Nanobody substitutions against a GIY-YIG nuclease family protein

The target was a GIY-YIG nuclease family protein from Alphaproteobacteria, possibly a single domain of it: MDRQERKAAVAAYKERKPAWGVYAIICAATGEAWVGSSLRVDTQKNRIWFELGLGKSPHAALQAAWNQHGGSVFRFEELERLREDFPELERDDELKKRQALWQSRLQASAV

The starting nanobody (VHH), numbered sequentially like the target, was: QVQLQESGGGLVQPGGSLRLSCAASGTVNSLFRYGWYRQAPGKERELVASIFVTGSTYYAESVEGRFTISRDNVKNTLYLQMNSLKPEDTAMYYCRDYVSGSWGQGTQVTVSS

Predicted structure:
């Protein structure tokens, strides 16, 4: 990779839009749901599914349900994102608030 | 409390079609997460299809491509369009509201020549 290609790659990375959001994990077999928030909701599923597939999720109830029912009946759903220009200093509090609202609406556990 | 009433079941020949309806009433909090289950005699109740608040759908492998779940949030009604029906689809079909945990009474689907 030459110097110009490296500079372009760095610039593209810096222009990457925020994906601050709230998501749900759903076991279709039981109807159980878990709600979390992420600074990269667009890639969060890959990390979670990888951990669940290895049996290494930090969320014991989620891991147990996955082991019992199989990963094929699990779904990852993005519930919402913060607007692209949301103030970064207020981000964490707002994600926590929106996660709590979605937990209530879906009667879901936290993750 | 949510009350669910299924309808649209019946007797149909293999290859036929049926459309099931599930009307939700009572304290309905929109159709956030609903599903269709079925239970054949002597078998456990199994998930057939579900629809999530985002509009995303799930189908059991045995019905994918043949069944379609949909909803009407104005009428608070869930639908299951069943095409290319097989004798193996014979069962009592139930709808479920996952948020309240409520079940309907069921509607019988019988596929027989």

All structures and binding effects described here were predicted by computation, and none was measured.

1. The first mutant was R33E+R96M. Nanobody R33, in CDR1, lay against target I26 and hydrogen bonded to the backbone of target G31, while R96, in CDR3, bonded to the backbone of target T30. The pair was expected to hurt badly, and the starting design remained the running best. No reliable binding mode emerged. Neither glutamate nor methionine can donate a side-chain hydrogen bond as arginine does, which may have mattered, but the blame could not be divided between them.

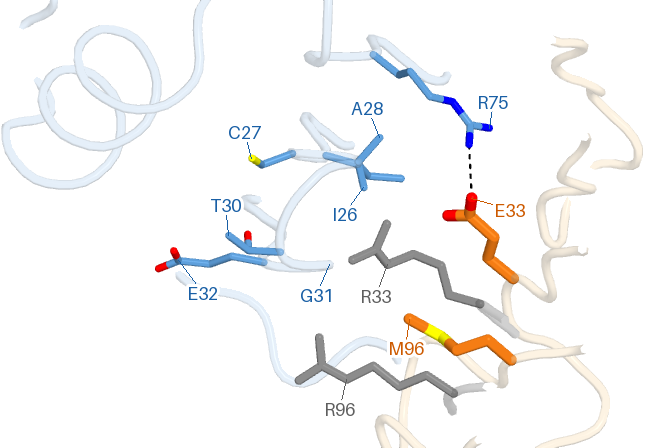
R33E+R96M near target I26, T30 and G31, with old side chains in gray, new ones in orange and target residues in blue. Here and below, any dashes link polar atoms that lie close in one sampled model; the description keeps to bonds found in a majority of the models.

2. F52Y added a hydroxyl to a CDR2 ring that rested on target I26 and E77. The modelled interface deteriorated sharply, and the nanobody could not be placed with confidence. Possibly the ring sat too snugly against the target's strands to accommodate an extra polar group.

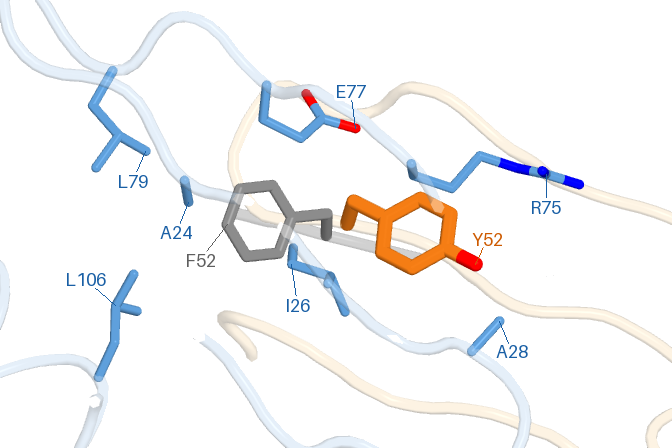
F52Y with target I26, A28, R75 and E77.

3. V99S replaced a CDR3 valine that touched target Q107. This was expected to hurt. The predicted pose was too uncertain to read contacts from, although serine offers less nonpolar surface than valine and presumably made a poorer packing partner.

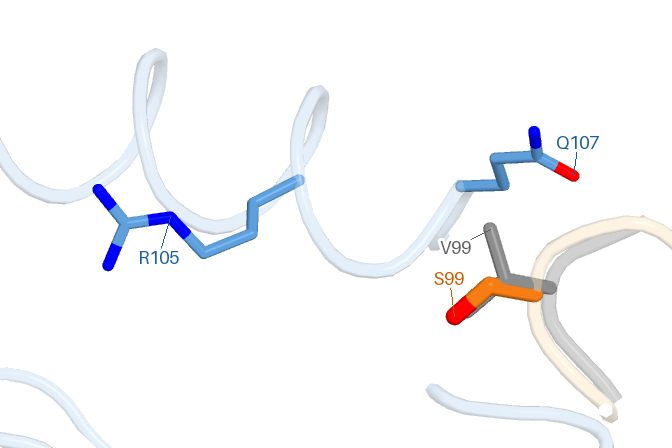
V99S beside target R105 and Q107.

4. R33M changed only the CDR1 arginine that met target I26 and the G31 backbone. The modelled interface improved, and this mutant became the running best. M33 kept the I26 contact and gave up the hydrogen bond, while the backbones of nanobody V53 and T54 gained hydrogen bonds to target E77. A flexible, uncharged side chain probably suited the hydrophobic I26 better and may have let CDR2 settle against the target.

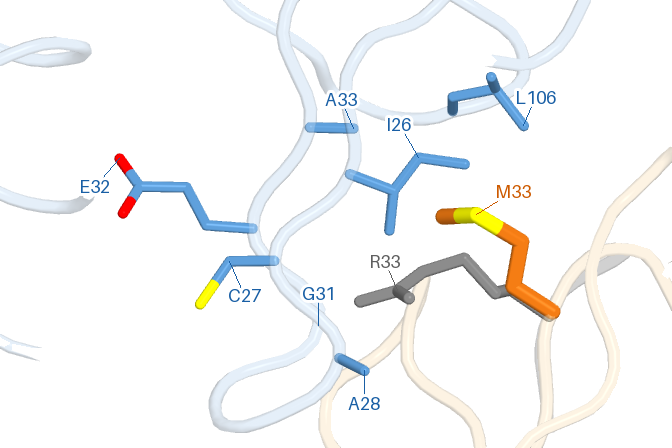
R33M with target I26, G31 and L106.

5. N29Y+S56T was made on the R33M background. Nanobody N29, in CDR1, had no steady target contact, and S56, in CDR2, hydrogen bonded to target E77. The modelled interface was essentially unchanged, so neither substitution was kept. Y29 found no partner either. T56 retained the E77 bond and added packing and a backbone hydrogen bond there. Nanobody Y58 reached target R75, but framework Y37 lost its bond to the target A29 backbone. The gains and the loss may have cancelled.

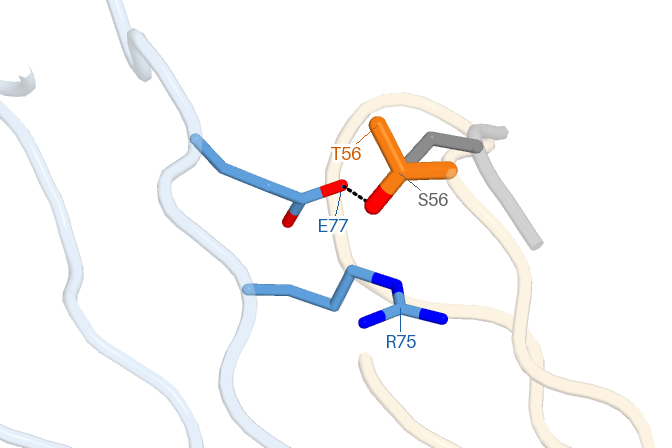
S56T beside target R75 and E77.

6. S100D put a negative charge on a CDR3 position that had no regular contact with the target. It was expected to hurt severely, and no trustworthy pose was found. The contacts did not explain this. An effect on the shape of CDR3 was one possibility.

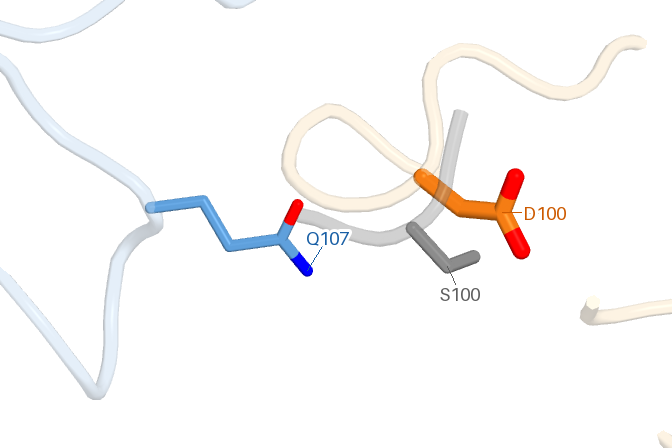
S100D near target Q107.

7. F32I+V99T altered CDR1 and CDR3 together. In the running best, nanobody F32 lay across target helix residues W102, R105 and L106, and V99 touched L106 and the adjoining Q107. The modelled interface deteriorated. I32 held R105 and L106 but missed W102, and T99 only grazed Q107. Nanobody F52 moved from target A28 and R75 toward L79, and V53 lost its backbone bond to E77. New contacts from nanobody M33 and Y98 did not compensate. Thinner hydrophobic coverage of the helix was a likely cause, with either substitution potentially responsible.

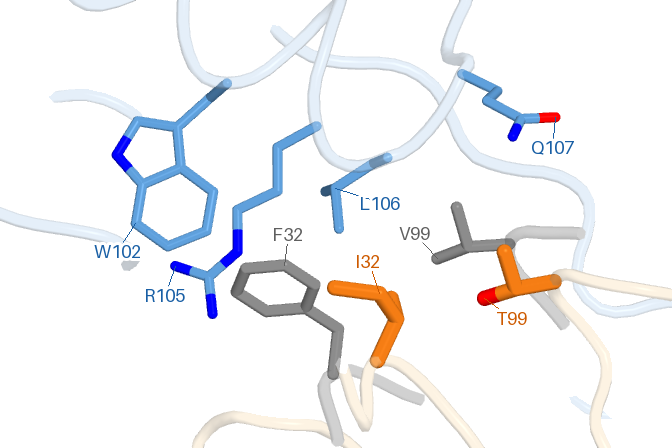
F32I+V99T with target W102, R105, L106 and Q107.

8. S56T+V99T combined changes to the serine bonded to target E77 and the valine against target L106 and Q107. The pair was expected to hurt a great deal. T56 kept the hydrogen bond and also leaned on E77, whereas T99 again scarcely reached Q107. The F52 shift and the loss of the V53 backbone bond recurred from mutant 7. That pointed toward the shared V99T, which swaps a methyl for a hydroxyl, although it was never tested alone.

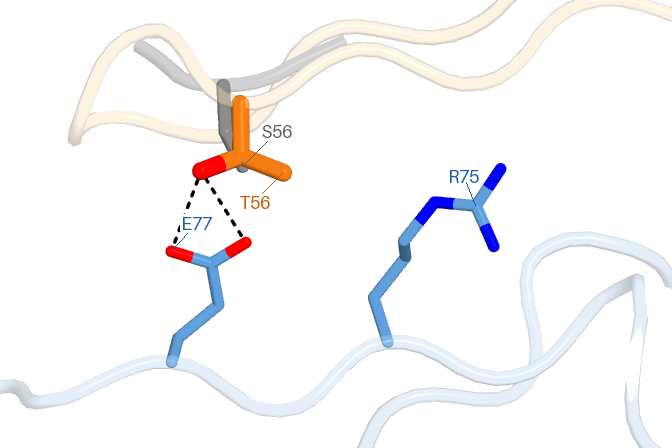
S56T with target R75 and E77.

9. V99G removed the side chain that met target L106 and Q107. The modelled interface deteriorated markedly. G99 formed a backbone hydrogen bond to Q107, but the packing was gone. Nanobody F32 also lost target W102, and V53 lost both target L79 and its backbone bond to E77. The valine seemed to help seat the neighbouring loops as well as making its own contacts.

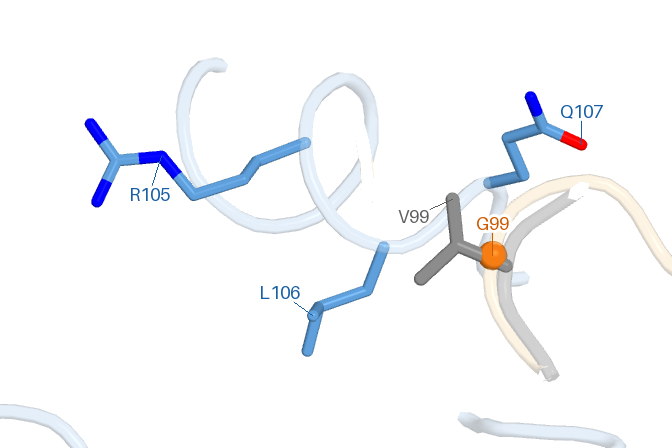
V99G beside target R105, L106 and Q107.

10. Y58W+Y98L exchanged two nanobody tyrosines. Y58, in CDR2, sat on target A28 and V73, while Y98, in CDR3, touched target G31 and hydrogen bonded to the A28 backbone. Together the substitutions were expected to hurt. W58 kept its neighbours and extended to R75, and L98 still touched G31 but had no hydroxyl for the A28 bond. The V53 and T54 backbone bonds to target E77 also disappeared. The lost hydrogen bonds probably outweighed the extra aromatic contact, though neither substitution was isolated.

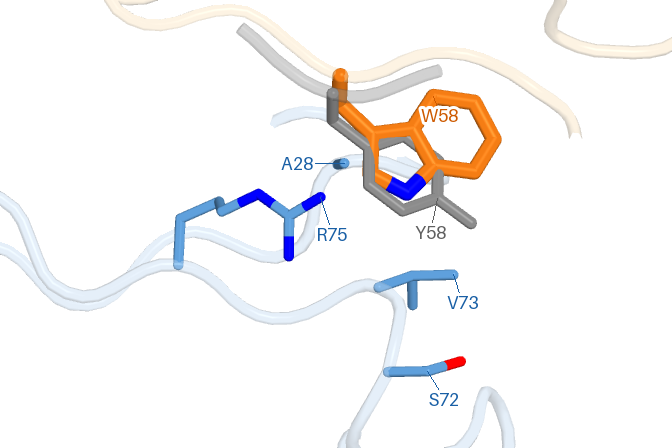
Y58W with target A28, V73 and R75.

11. V53N changed a CDR2 valine that nestled among target L79, W102 and L106 while its backbone bonded to E77. A large deterioration of the modelled interface followed, with no dependable pose. Those hydrophobic side chains would offer a polar amide little in return for shedding its water, which was the likely problem.

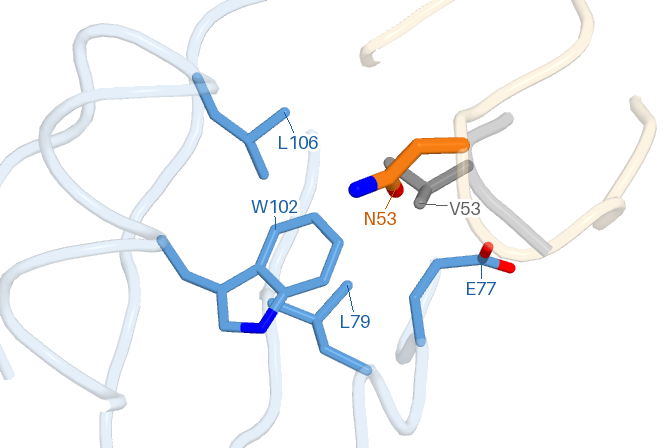
V53N laid onto the earlier design's pose, with target E77, L79, W102 and L106.

12. F32V+R96F replaced the ring on target W102, R105 and L106 and the arginine bonded to the target T30 backbone. This mutant was expected to hurt heavily. V32 only brushed R105 and L106, and F96 made no lasting contact. Nanobody F52 lost target A28, and V53 lost L106 and its backbone bond to E77. Valine appeared too short to cover the helix, and phenylalanine could not replace the hydrogen bond, so both may have contributed.

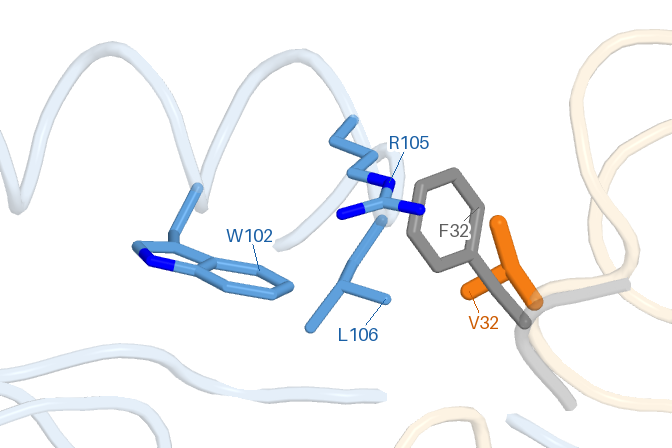
F32V beside target W102, R105 and L106.

13. V99Y put a large aromatic residue where valine had touched target L106 and Q107. The modelled interface deteriorated substantially. Y99 lay against Q107 and hydrogen bonded to it, but did not touch L106. Nanobody F32 lost target W102 and R105, and F52 lost A28, despite new contacts elsewhere from M33, F52 and Y58. With smaller and more polar residues also faring poorly, position 99 seemed to need valine's compact, nonpolar shape.

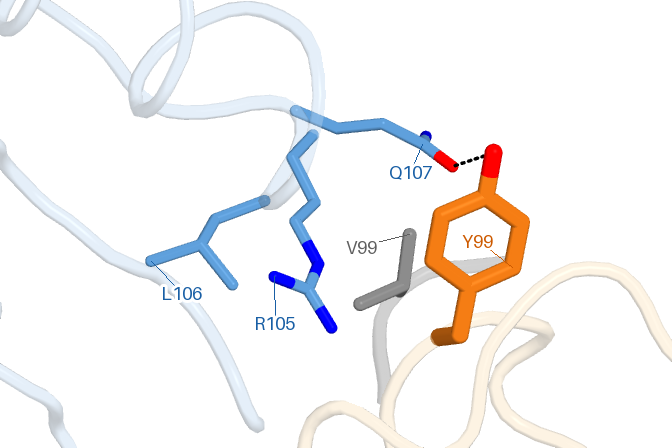
V99Y with target R105, L106 and Q107.

14. Y98F+V99S changed adjacent CDR3 residues: the tyrosine on target G31 that bonded to the A28 backbone, and the valine on target L106 and Q107. The combination was expected to hurt greatly. F98 touched T30 and G31 without the hydrogen bond, and S99 made only a backbone bond to Q107. Nanobody F32 again lost target W102 and R105, and F52 lost A28. V99S alone had been unfavorable in the starting design, so the cost of removing the Y98 hydroxyl remained unclear.

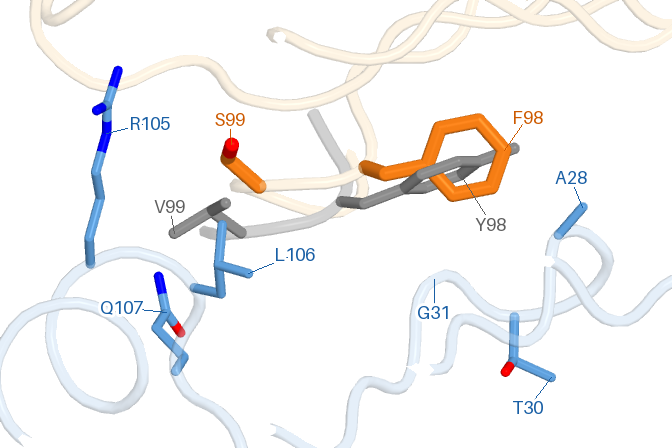
Y98F+V99S with target A28, T30, G31, L106 and Q107.

15. S50G+Y98G removed a CDR2 serine that just skimmed target A28, along with the tyrosine that engaged target A28 and G31. The modelled interface deteriorated drastically, leaving no convincing pose. Losing the tyrosine looked like the bigger change, but either glycine could have loosened its loop.

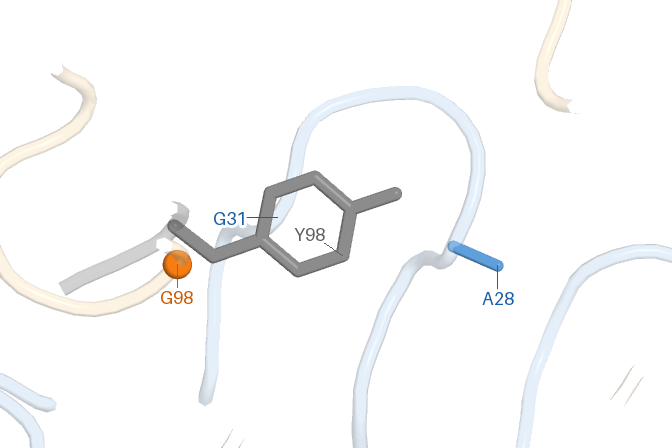
Y98G near target A28 and G31.

16. Y34M+S56T paired a change at a CDR1 residue lacking steady target contact with one at the serine bonded to target E77. The pair was expected to help, and it joined R33M in the new running best. M34 stayed off the target. T56 kept the E77 hydrogen bond while adding packing, plausibly through its methyl group, and nanobody Y58 gained target R75. Those gains had also appeared in mutants 5 and 8 without a net benefit, so S56T could not take sole credit. Y34M may have acted indirectly, within the nanobody.

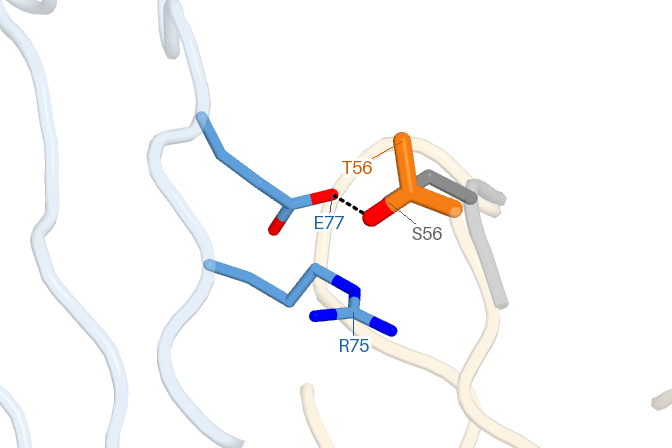
S56T alongside target R75 and E77.

17. F52W+T57D changed two CDR2 residues. F52 now rested on target I26, A28 and R75, and the T57 backbone hydrogen bonded to R75. The modelled interface deteriorated steeply, and the mutant was not kept. W52 retained those neighbours and added E77, but D57 hardly met R75 despite their opposite charges. The pose shifted, and nanobody F32 came off target W102, R105 and L106 entirely. The larger ring may have levered the nanobody away from the helix, although T57D could also have contributed.

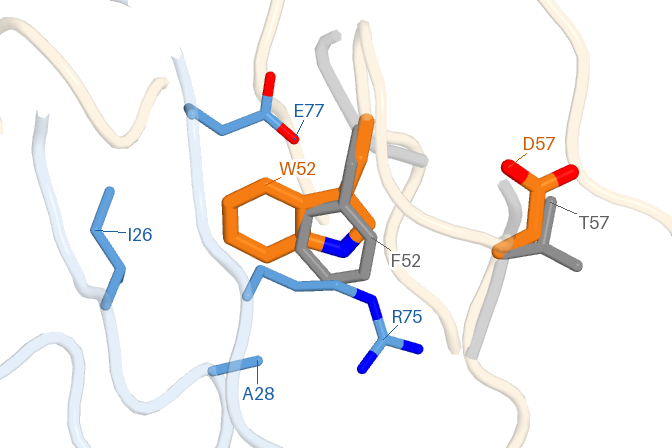
F52W+T57D with target I26, A28, R75 and E77, with the old binder laid onto the new pose.

The best design overall was mutant 16, carrying R33M+Y34M+S56T. Its modelled interface was far better than the starting design's, though predicted with only moderate confidence. Its sequence was: QVQLQESGGGLVQPGGSLRLSCAASGTVNSLFMMGWYRQAPGKERELVASIFVTGTTYYAESVEGRFTISRDNVKNTLYLQMNSLKPEDTAMYYCRDYVSGSWGQGTQVTVSS

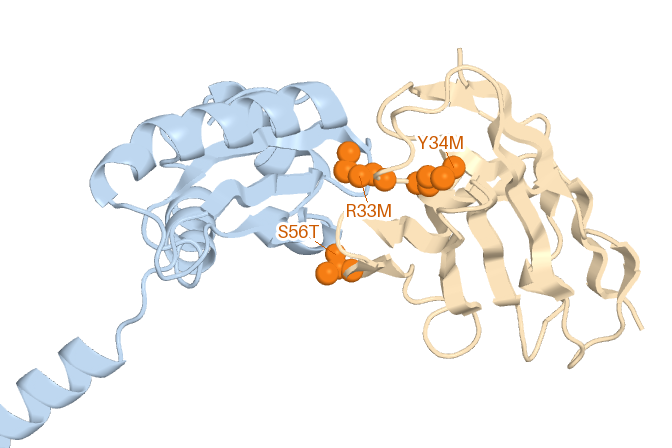
The whole final complex, with the target in pale blue, the nanobody in pale orange and side chains that differ from the start as orange spheres.

The predictions favored nonpolar coverage of target I26, L79, W102 and L106. On the nanobody, that meant phenylalanine at 32, methionine over arginine at 33, and valine at 53 and 99. Along the target's strands, they favored phenylalanine at 52 and hydrogen bonds to E77 from the V53 backbone, T54 and a small hydroxyl side chain at 56. Nanobody T57 and Y58 held target R75, and framework L47 joined Y58 on A28. R96, bonded to the target T30 backbone, and Y98, against G31, seemed worth keeping, though both were changed only in pairs and the Y98 hydrogen bond was absent from the final model.

The predictions disfavored tyrosine at 52, asparagine at 53, aspartate at 100 and every replacement tried at 99. Less certainly, they argued against smaller residues at 32 and tryptophan at 52. Extra local contacts generally did not pay when F32 slipped on the helix or CDR2 lost its backbone bonds to target E77.